Side-chain edits in a nanobody designed against a YlbF family regulator

The target is a YlbF family regulator from Bacillota, possibly a single domain of the protein. Its site is a largely helical surface where aromatic and aliphatic side chains lie among polar and charged ones.

Target sequence: MKQSAHNLNQKIKDLEEVKQYLFYKKVIEEDAEIQKLLAKIKQTQDQMQEALKQKQMSNYQNLKKELAQYRFIFEKHPLLQNYLQYKKDVEQILQEVISVLTWE

Starting nanobody sequence: QVQLVESGGGLVQAGGSLRLSCAASGSISSNNIMGWYRQAPGKQRELVATITSSDLIFYADSVKGRFTISRDNAKNTVYLQMNSLKPEDTAVYYCRHIEGNYRDYYDYWGQGTQVTVSS

Predicted complex (target, then binder):
């Protein structure tokens, strides 16, 4: 069981689609603009939690609007969209492999 | 090392068209993303369009339907066809080339080409 799963995992990692996905994942991890945007999202979320604790509801609502703007920019970022497409392709391949392995 | 040279910028009237080119030279990896960014005076640089080595294409919403990115792999050149230009498209346009693999990451920028759209 462990040896067969290891062999399958090695064959999956050799697929061109997986190599592409891993490259685009690296691009996201290394891109300074995307990492700065993720940090702003986290910071805004932390500030919202603090505003809620202190019952600063006007500040909370303003921060909520800012968070929505940052998330919109992030979700529309072309480098993220590239990554998500390759991730989706790999997930579909893995689902097909799992389906074959559970067939008969 | 990869070197990028943009060309094709200039002055054009609103509603007009321009075609930008970015020629990449040097040692180029088969796994890459090429893209166009722009920076207007007093504004932050923004991504305009990307194309991957597998021809997956994405555009910023502000240019979708008006701009078309393409590439010629034999020439290692990426193009940006800009139609229905607006004064708001006035900026320095930069080519970006990202390449590598799961262990390595290399990020290159061109020097930029000016696009000016008069009203």
């Amino acid at each position: 069981m462990k040896q067969s799963a290891h062999n399958l995992n090695q064959k999956i990692k050799d697929l061109e689609e997986v190599k592409q996905y891993l490259f685009y994942k690296k691009v996201i991890e290394e891109d300074a603009e995307i990492q700065k945007l993720l940090a702003k999202i986290k910071q805004t979320q932390d500030q919202m939690q603090e505003a809620l604790k202190q019952k600063q509801m006007s500040n909370y609502q303003n921060l909520k609007k800012e968070l929505a703007q940052y998330r919109f920019i992030f979700e529309k970022h072309p480098l993220l969209q590239n990554y998500l497409q390759y991730k989706k392709d790999v997930e579909q391949i893995l689902q097909e492999v799992i389906s074959v392995l559970t067939w008969e | 090392q990869v070197q990028l040279v943009e060309s094709g910028g200039g002055l054009v009237q609103a509603g007009g068209s321009l075609r930008l080119s970015c020629a990449a030279s040097g040692s180029i990896s088969s796994n890459n993303i090429m893209g166009w960014y722009r920076q207007a005076p007093g504004k932050q640089r923004e991504l305009v369009a990307t194309i991957t080595s597998s021809d997956l294409i994405f555009y910023a919403d502000s240019v979708k339907g008006r701009f078309t990115i393409s590439r010629d792999n034999a020439k290692n050149t990426v193009y940006l066809q800009m139609n229905s230009l607006k004064p708001e498209d006035t900026a320095v346009y930069y080519c970006r080339h990202i390449e590598g693999n799961y262990r390595d990451y290399y990020d290159y920028w061109g020097q930029g080409t000016q696009v000016t759209v008069s009203s």

Residues are numbered sequentially along each chain, not by an antibody convention. The site draws mainly on two stretches of the target, Glu16 to Glu33 and Lys76 to Tyr86. All structures and effects described here are computed predictions and may not match real binding. Each design is compared with the working design, the best up to that point, which is initially the starting nanobody.

The first edit, F58M, replaces a CDR2 phenylalanine that lies against target Pro78, Gln81 and Asn82. It is predicted to be tolerated, with about no change, and the working design stays as it is. Methionine keeps the Pro78 and Gln81 contacts, which suggests that a flexible nonpolar chain can stand in for the ring.

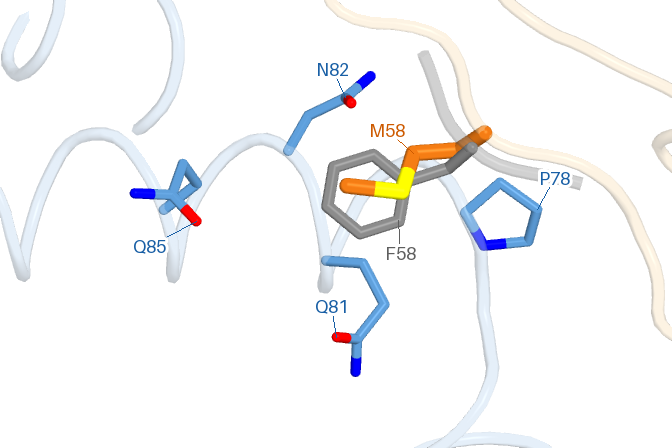
F58M near target Pro78, Gln81, Asn82 and Gln85, with the old side chain in gray, the new one in orange and target residues in blue. These views use one predicted model apiece and draw its polar contacts as dashes; the text follows the consensus of the predictions, so the two can differ.

F58Y/G100S changes the same phenylalanine along with a CDR3 glycine that only grazes target Phe23. This design is much less likely to bind, by the model, which cannot place it reliably. The tyrosine hydroxyl may be hard to accommodate, or the loop may need the backbone freedom of glycine; the two effects cannot be separated.

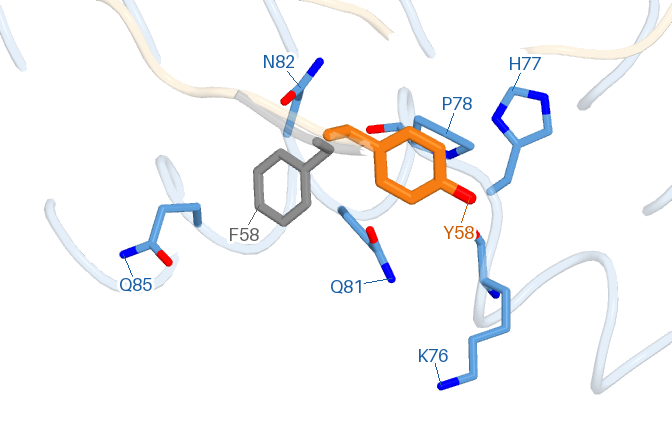
F58Y, overlaid on the earlier pose, near target Pro78, Gln81 and Asn82.

F58M/Y105L pairs the methionine with an edit to a CDR3 tyrosine that rests against target Lys26, Val27 and Glu30. The pair is predicted to be advantageous and becomes the working design. Leu105 keeps those partners and adds target Phe23, while Met58 touches all of the phenylalanine's partners and binder Leu47 gains target Leu79. Since F58M alone is neutral, the benefit probably comes from leucine fitting the helix surface better.

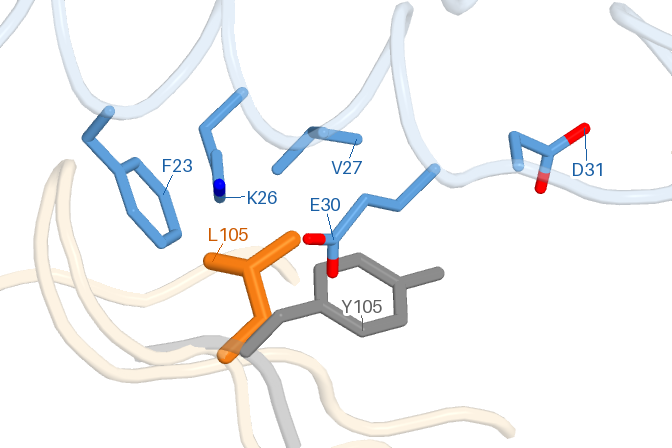
Y105L near target Phe23, Lys26, Val27 and Glu30.

L56K puts a charge in place of a CDR2 leucine that contacts target Asn82, Gln85 and Tyr86. The model rates this design less likely to bind. Lysine forms a salt bridge with target Asp89 but loses Asn82, and the hydrogen bond of binder Ser54 moves from target Gln20 to Tyr86. A salt bridge near solvent may not repay the loss of leucine's compact packing.

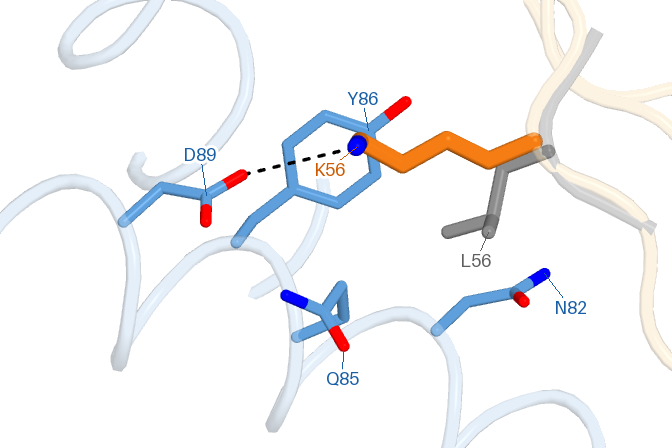
L56K near target Asn82, Gln85, Tyr86 and Asp89.

L105F places a ring where leucine meets target Phe23, Lys26, Val27 and Glu30. It is predicted to be damaging. Phenylalanine reaches the same residues, but elsewhere some contacts form while others break, including binder Ser54 to target Gln20 and binder Met58 to target Asn82. The larger side chain may shift how the whole nanobody sits.

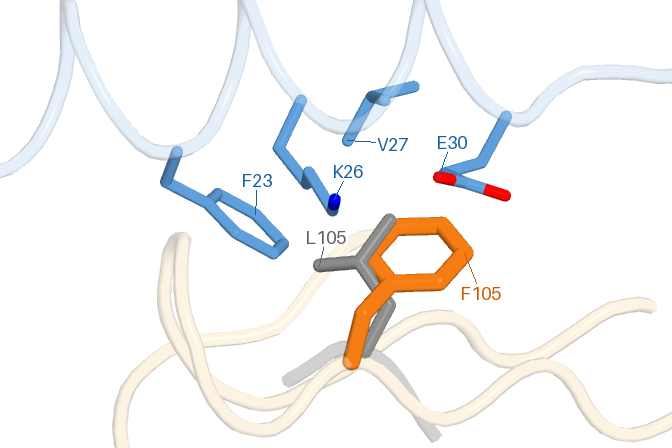
L105F near target Phe23, Lys26, Val27 and Glu30.

L105Q exchanges the same leucine for a polar residue of similar size. Predicted binding becomes far less likely, and no dependable arrangement of the complex emerges. An amide is probably a poor partner for target Phe23 and Val27, so size alone does not seem to be enough here.

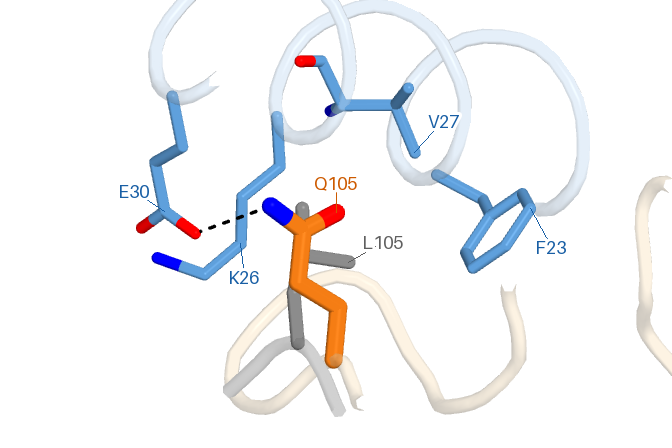
L105Q near target Phe23, Lys26, Val27 and Glu30.

T52I alters a CDR2 threonine that touches target Tyr24 and hydrogen bonds to Tyr86. The edit is predicted to be severely damaging, leaving the nanobody's position uncertain. Isoleucine is bulkier and cannot hydrogen bond through its side chain, which may leave the target's tyrosine hydroxyls without a partner.

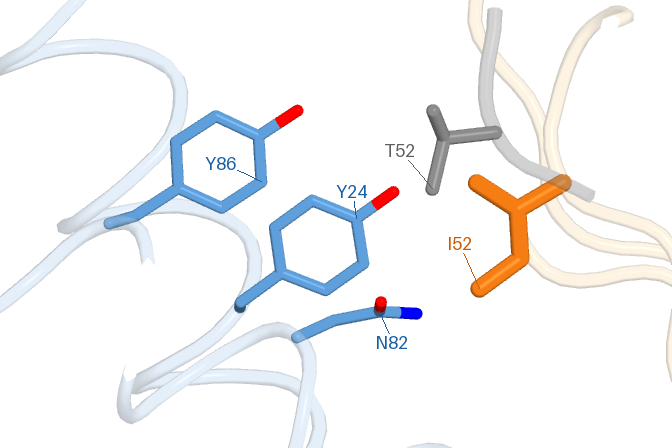
T52I near target Tyr24, Asn82 and Tyr86.

R96N removes the CDR3 arginine that forms a salt bridge with target Asp31. By the model, this design is much less likely to bind, and its placement is unresolved. Asparagine is short and neutral, so it probably supplies neither the reach nor the charge for that pairing.

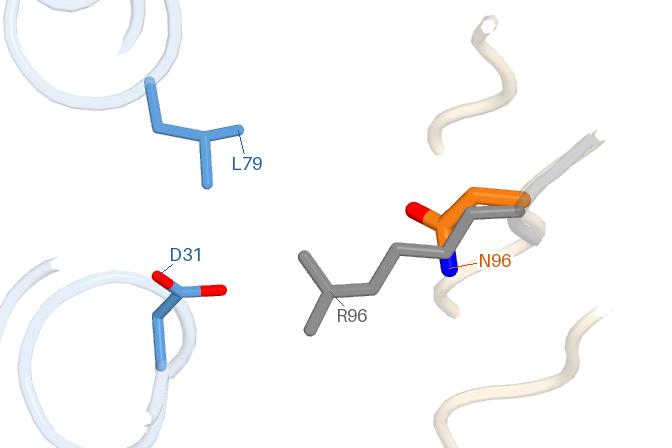
R96N, overlaid on the earlier pose, near target Asp31 and Leu79.

T52D/S54H changes the threonine beside target Tyr24 and Tyr86 together with a CDR2 serine that hydrogen bonds to target Gln20. The model finds this design more likely to bind, and it becomes the working design. Asp52 hydrogen bonds to both tyrosines, and His54 hydrogen bonds to target Glu16 while lying against Gln20. Binder Asn31 now bonds to Gln20, though Met58 loses target Asn82. The richer polar network is a plausible cause, but neither edit can be credited alone.

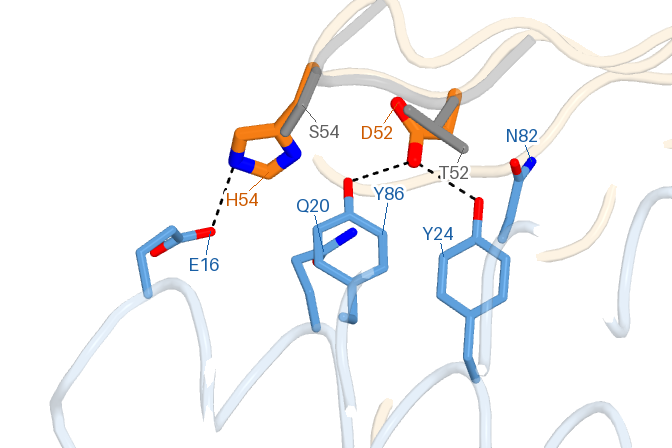
T52D/S54H near target Glu16, Gln20, Tyr24 and Tyr86.

N31S/I57T shortens that CDR1 asparagine, bonded to target Gln20, and replaces a CDR2 isoleucine at the fringe of target Asn82. The combination is predicted to be damaging. Ser31 keeps the hydrogen bond and adds target Phe23, while Thr57 remains peripheral. Binder Leu47 loses target His77, but other contacts are gained, so the contacts do not explain the decline.

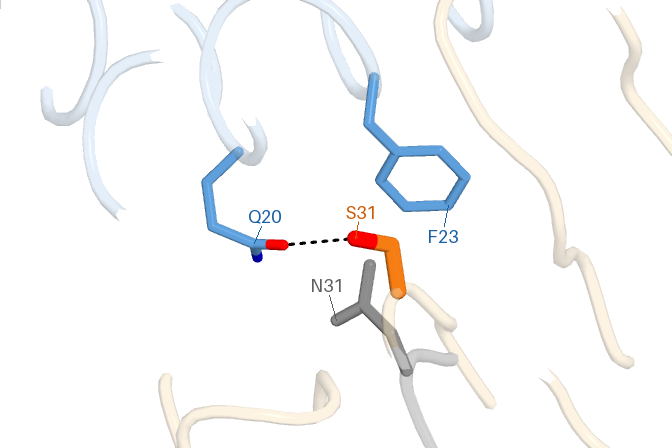
N31S near target Gln20 and Phe23.

L56F/G100L enlarges both the leucine against target Asn82 and Tyr86 and the glycine near target Phe23. The predicted effect is strongly damaging. Phe56 trades Asn82 for Gln85, and Leu100 reaches target Phe23 and Lys26, but binder Tyr102 loses target Leu22. Added bulk may displace CDR3, although either edit could be responsible.

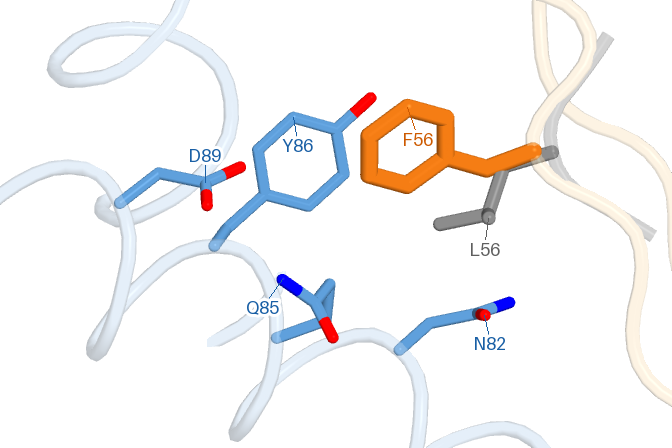
L56F near target Asn82, Gln85, Tyr86 and Asp89.

I57P/E99P introduces prolines at an isoleucine and a glutamate that only brush target Asn82 and Phe23, respectively. This design is far less likely to bind, by the model, and cannot be positioned with confidence. Proline restricts the backbone and removes its amide hydrogen, so either edit could distort a loop that carries other contacts.

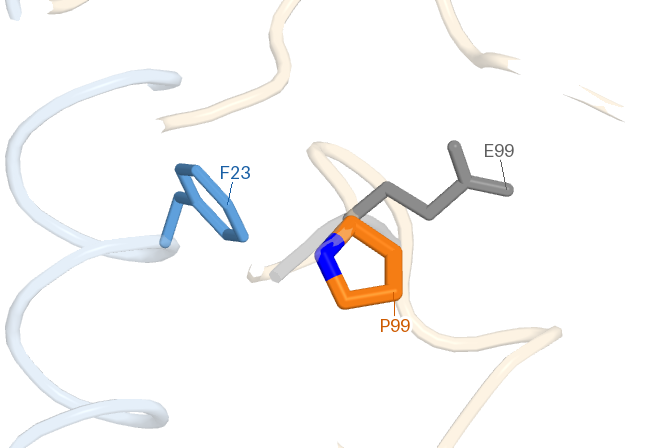
E99P, overlaid on the earlier pose, near target Phe23.

I33T replaces a CDR1 isoleucine set against target Phe23, Tyr24 and Leu79. It is predicted to be highly damaging. Threonine hydrogen bonds to Tyr24 but loses Phe23 and Leu79, and binder Leu105 loses target Glu30. The new bond probably cannot make up for placing a hydroxyl in a largely nonpolar patch.

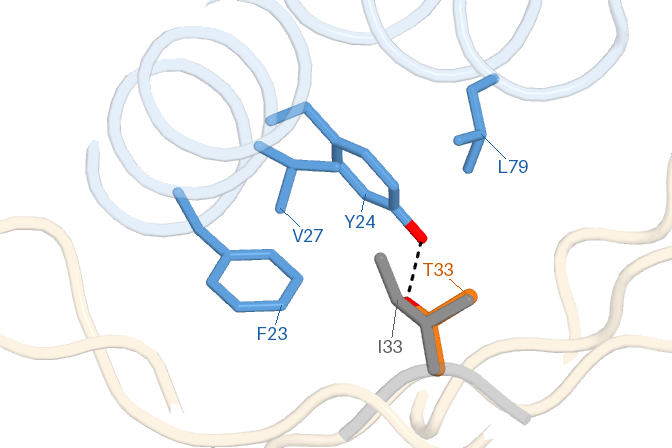
I33T near target Phe23, Tyr24, Val27 and Leu79.

I33V trims one carbon from that same isoleucine. The edit is predicted to be advantageous and is carried into the working design. Valine gives up target Leu79 but keeps Phe23 and Tyr24, and binder Met58 regains target Asn82. Valine and threonine are similar in shape, so their contrast points to a need for nonpolar character, while the smaller size may let the surfaces settle together.

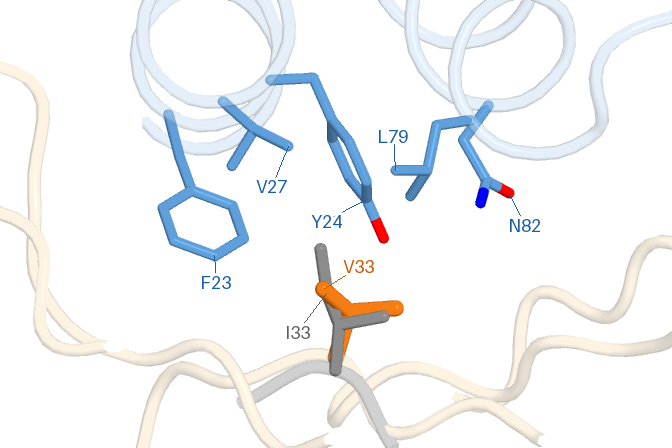
I33V near target Phe23, Tyr24, Val27 and Leu79.

H54S/L56I changes the histidine engaging target Glu16 and Gln20 and the leucine lying against target Asn82, Gln85 and Tyr86. The model considers binding much less likely. Both new residues make only marginal contact, and the hydrogen bond to Glu16 is gone. Serine's short reach and isoleucine's branching near the backbone could each loosen this edge of the interface.

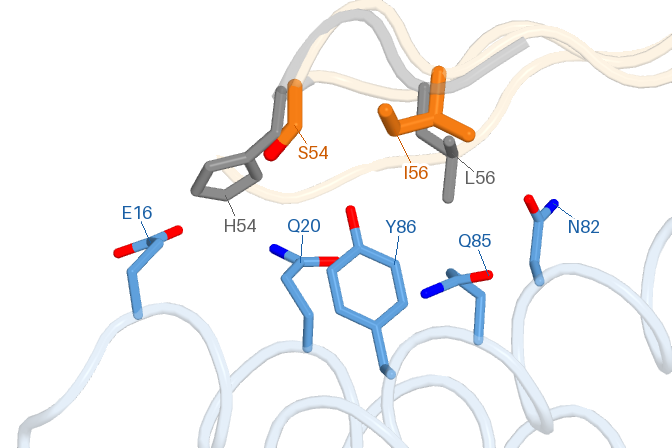
H54S/L56I near target Glu16, Gln20, Asn82, Gln85 and Tyr86.

N101I/L105F combines edits to a CDR3 asparagine that skims target Phe23 and Lys26 and to the leucine spanning target Phe23, Lys26, Val27 and Glu30. It is predicted to be very damaging. Ile101 finds no stable contact, Phe105 misses Phe23, and binder Met58 loses target Asn82. L105F was unfavorable alone in an earlier working design, so it probably contributes, but the share due to N101I is uncertain.

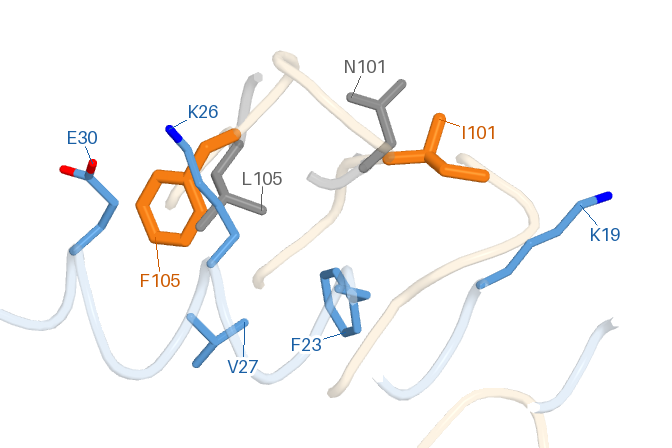
N101I/L105F near target Lys19, Phe23, Lys26, Val27 and Glu30.

I98V/L105Y shortens a CDR3 isoleucine that contacts target Phe23 and Val27, and restores tyrosine in place of the leucine covering that same patch. This design is much less likely to bind, by the model. Val98 loses Val27 and Tyr105 lacks the Phe23 contact, so thinner coverage of the nonpolar surface is a likely reason. The effect of I98V alone is unknown.

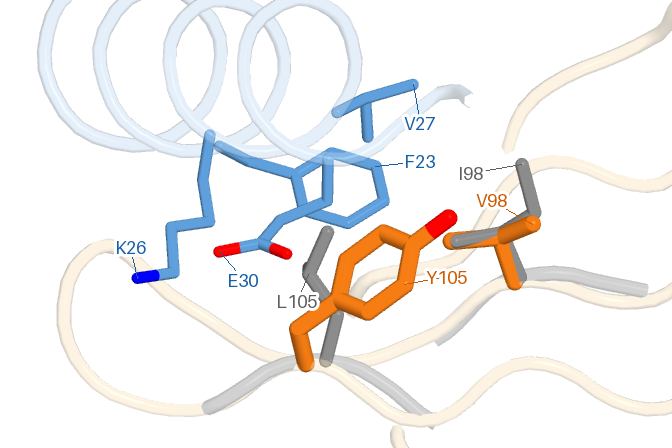
I98V/L105Y near target Phe23, Lys26, Val27 and Glu30.

The best design overall carries I33V/T52D/S54H/F58M/Y105L. By the model it is far more likely to bind than the starting nanobody, although its predicted interface is only moderately confident.

Final nanobody sequence: QVQLVESGGGLVQAGGSLRLSCAASGSISSNNVMGWYRQAPGKQRELVATIDSHDLIMYADSVKGRFTISRDNAKNTVYLQMNSLKPEDTAVYYCRHIEGNYRDLYDYWGQGTQVTVSS

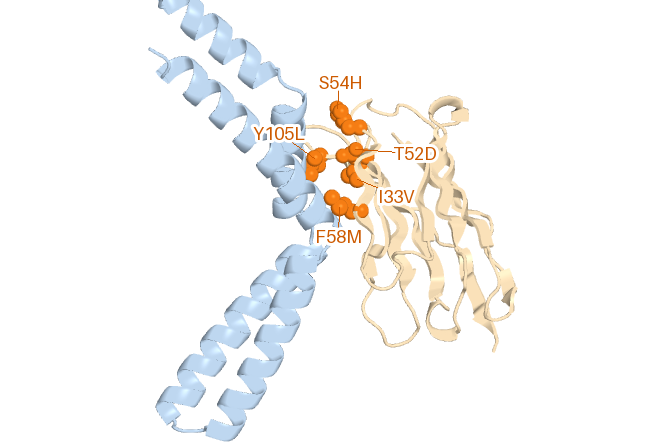
The final complex, with the target in pale blue, the binder in pale orange and side chains that differ from the start as orange spheres.

For this target, the predictions favor aliphatic side chains of modest size over the patch formed by Phe23, Tyr24 and Val27, supplied by binder Val33, Ile98 and Leu105. Around it they favor matched polar partners: binder Arg96 for target Asp31, Asp52 for the hydroxyls of target Tyr24 and Tyr86, and His54 for target Glu16, the last two edits having been adopted as a pair. Along target Pro78 to Tyr86, leucine is preferred at binder position 56, and either methionine or phenylalanine serves at 58.

Other modelled contacts come from binder positions never varied. Leu47 lies against target His77, Pro78 and Leu79, Thr50 hydrogen bonds to target Asn82, and Tyr102 meets target Leu22. Framework residues Arg45 and Asp61 form salt bridges with target Glu33 and Lys76, respectively.

The predictions argue against polar residues at binder positions 33 and 105, aromatic rings at 105, isoleucine at 52, lysine at 56 and loss of the arginine at 96. Designs that alter the lightly contacting positions 57 and 99 to 101 also fare poorly, though always with a second edit present. A new hydrogen bond or salt bridge appears to be of little value here when it costs existing nonpolar packing.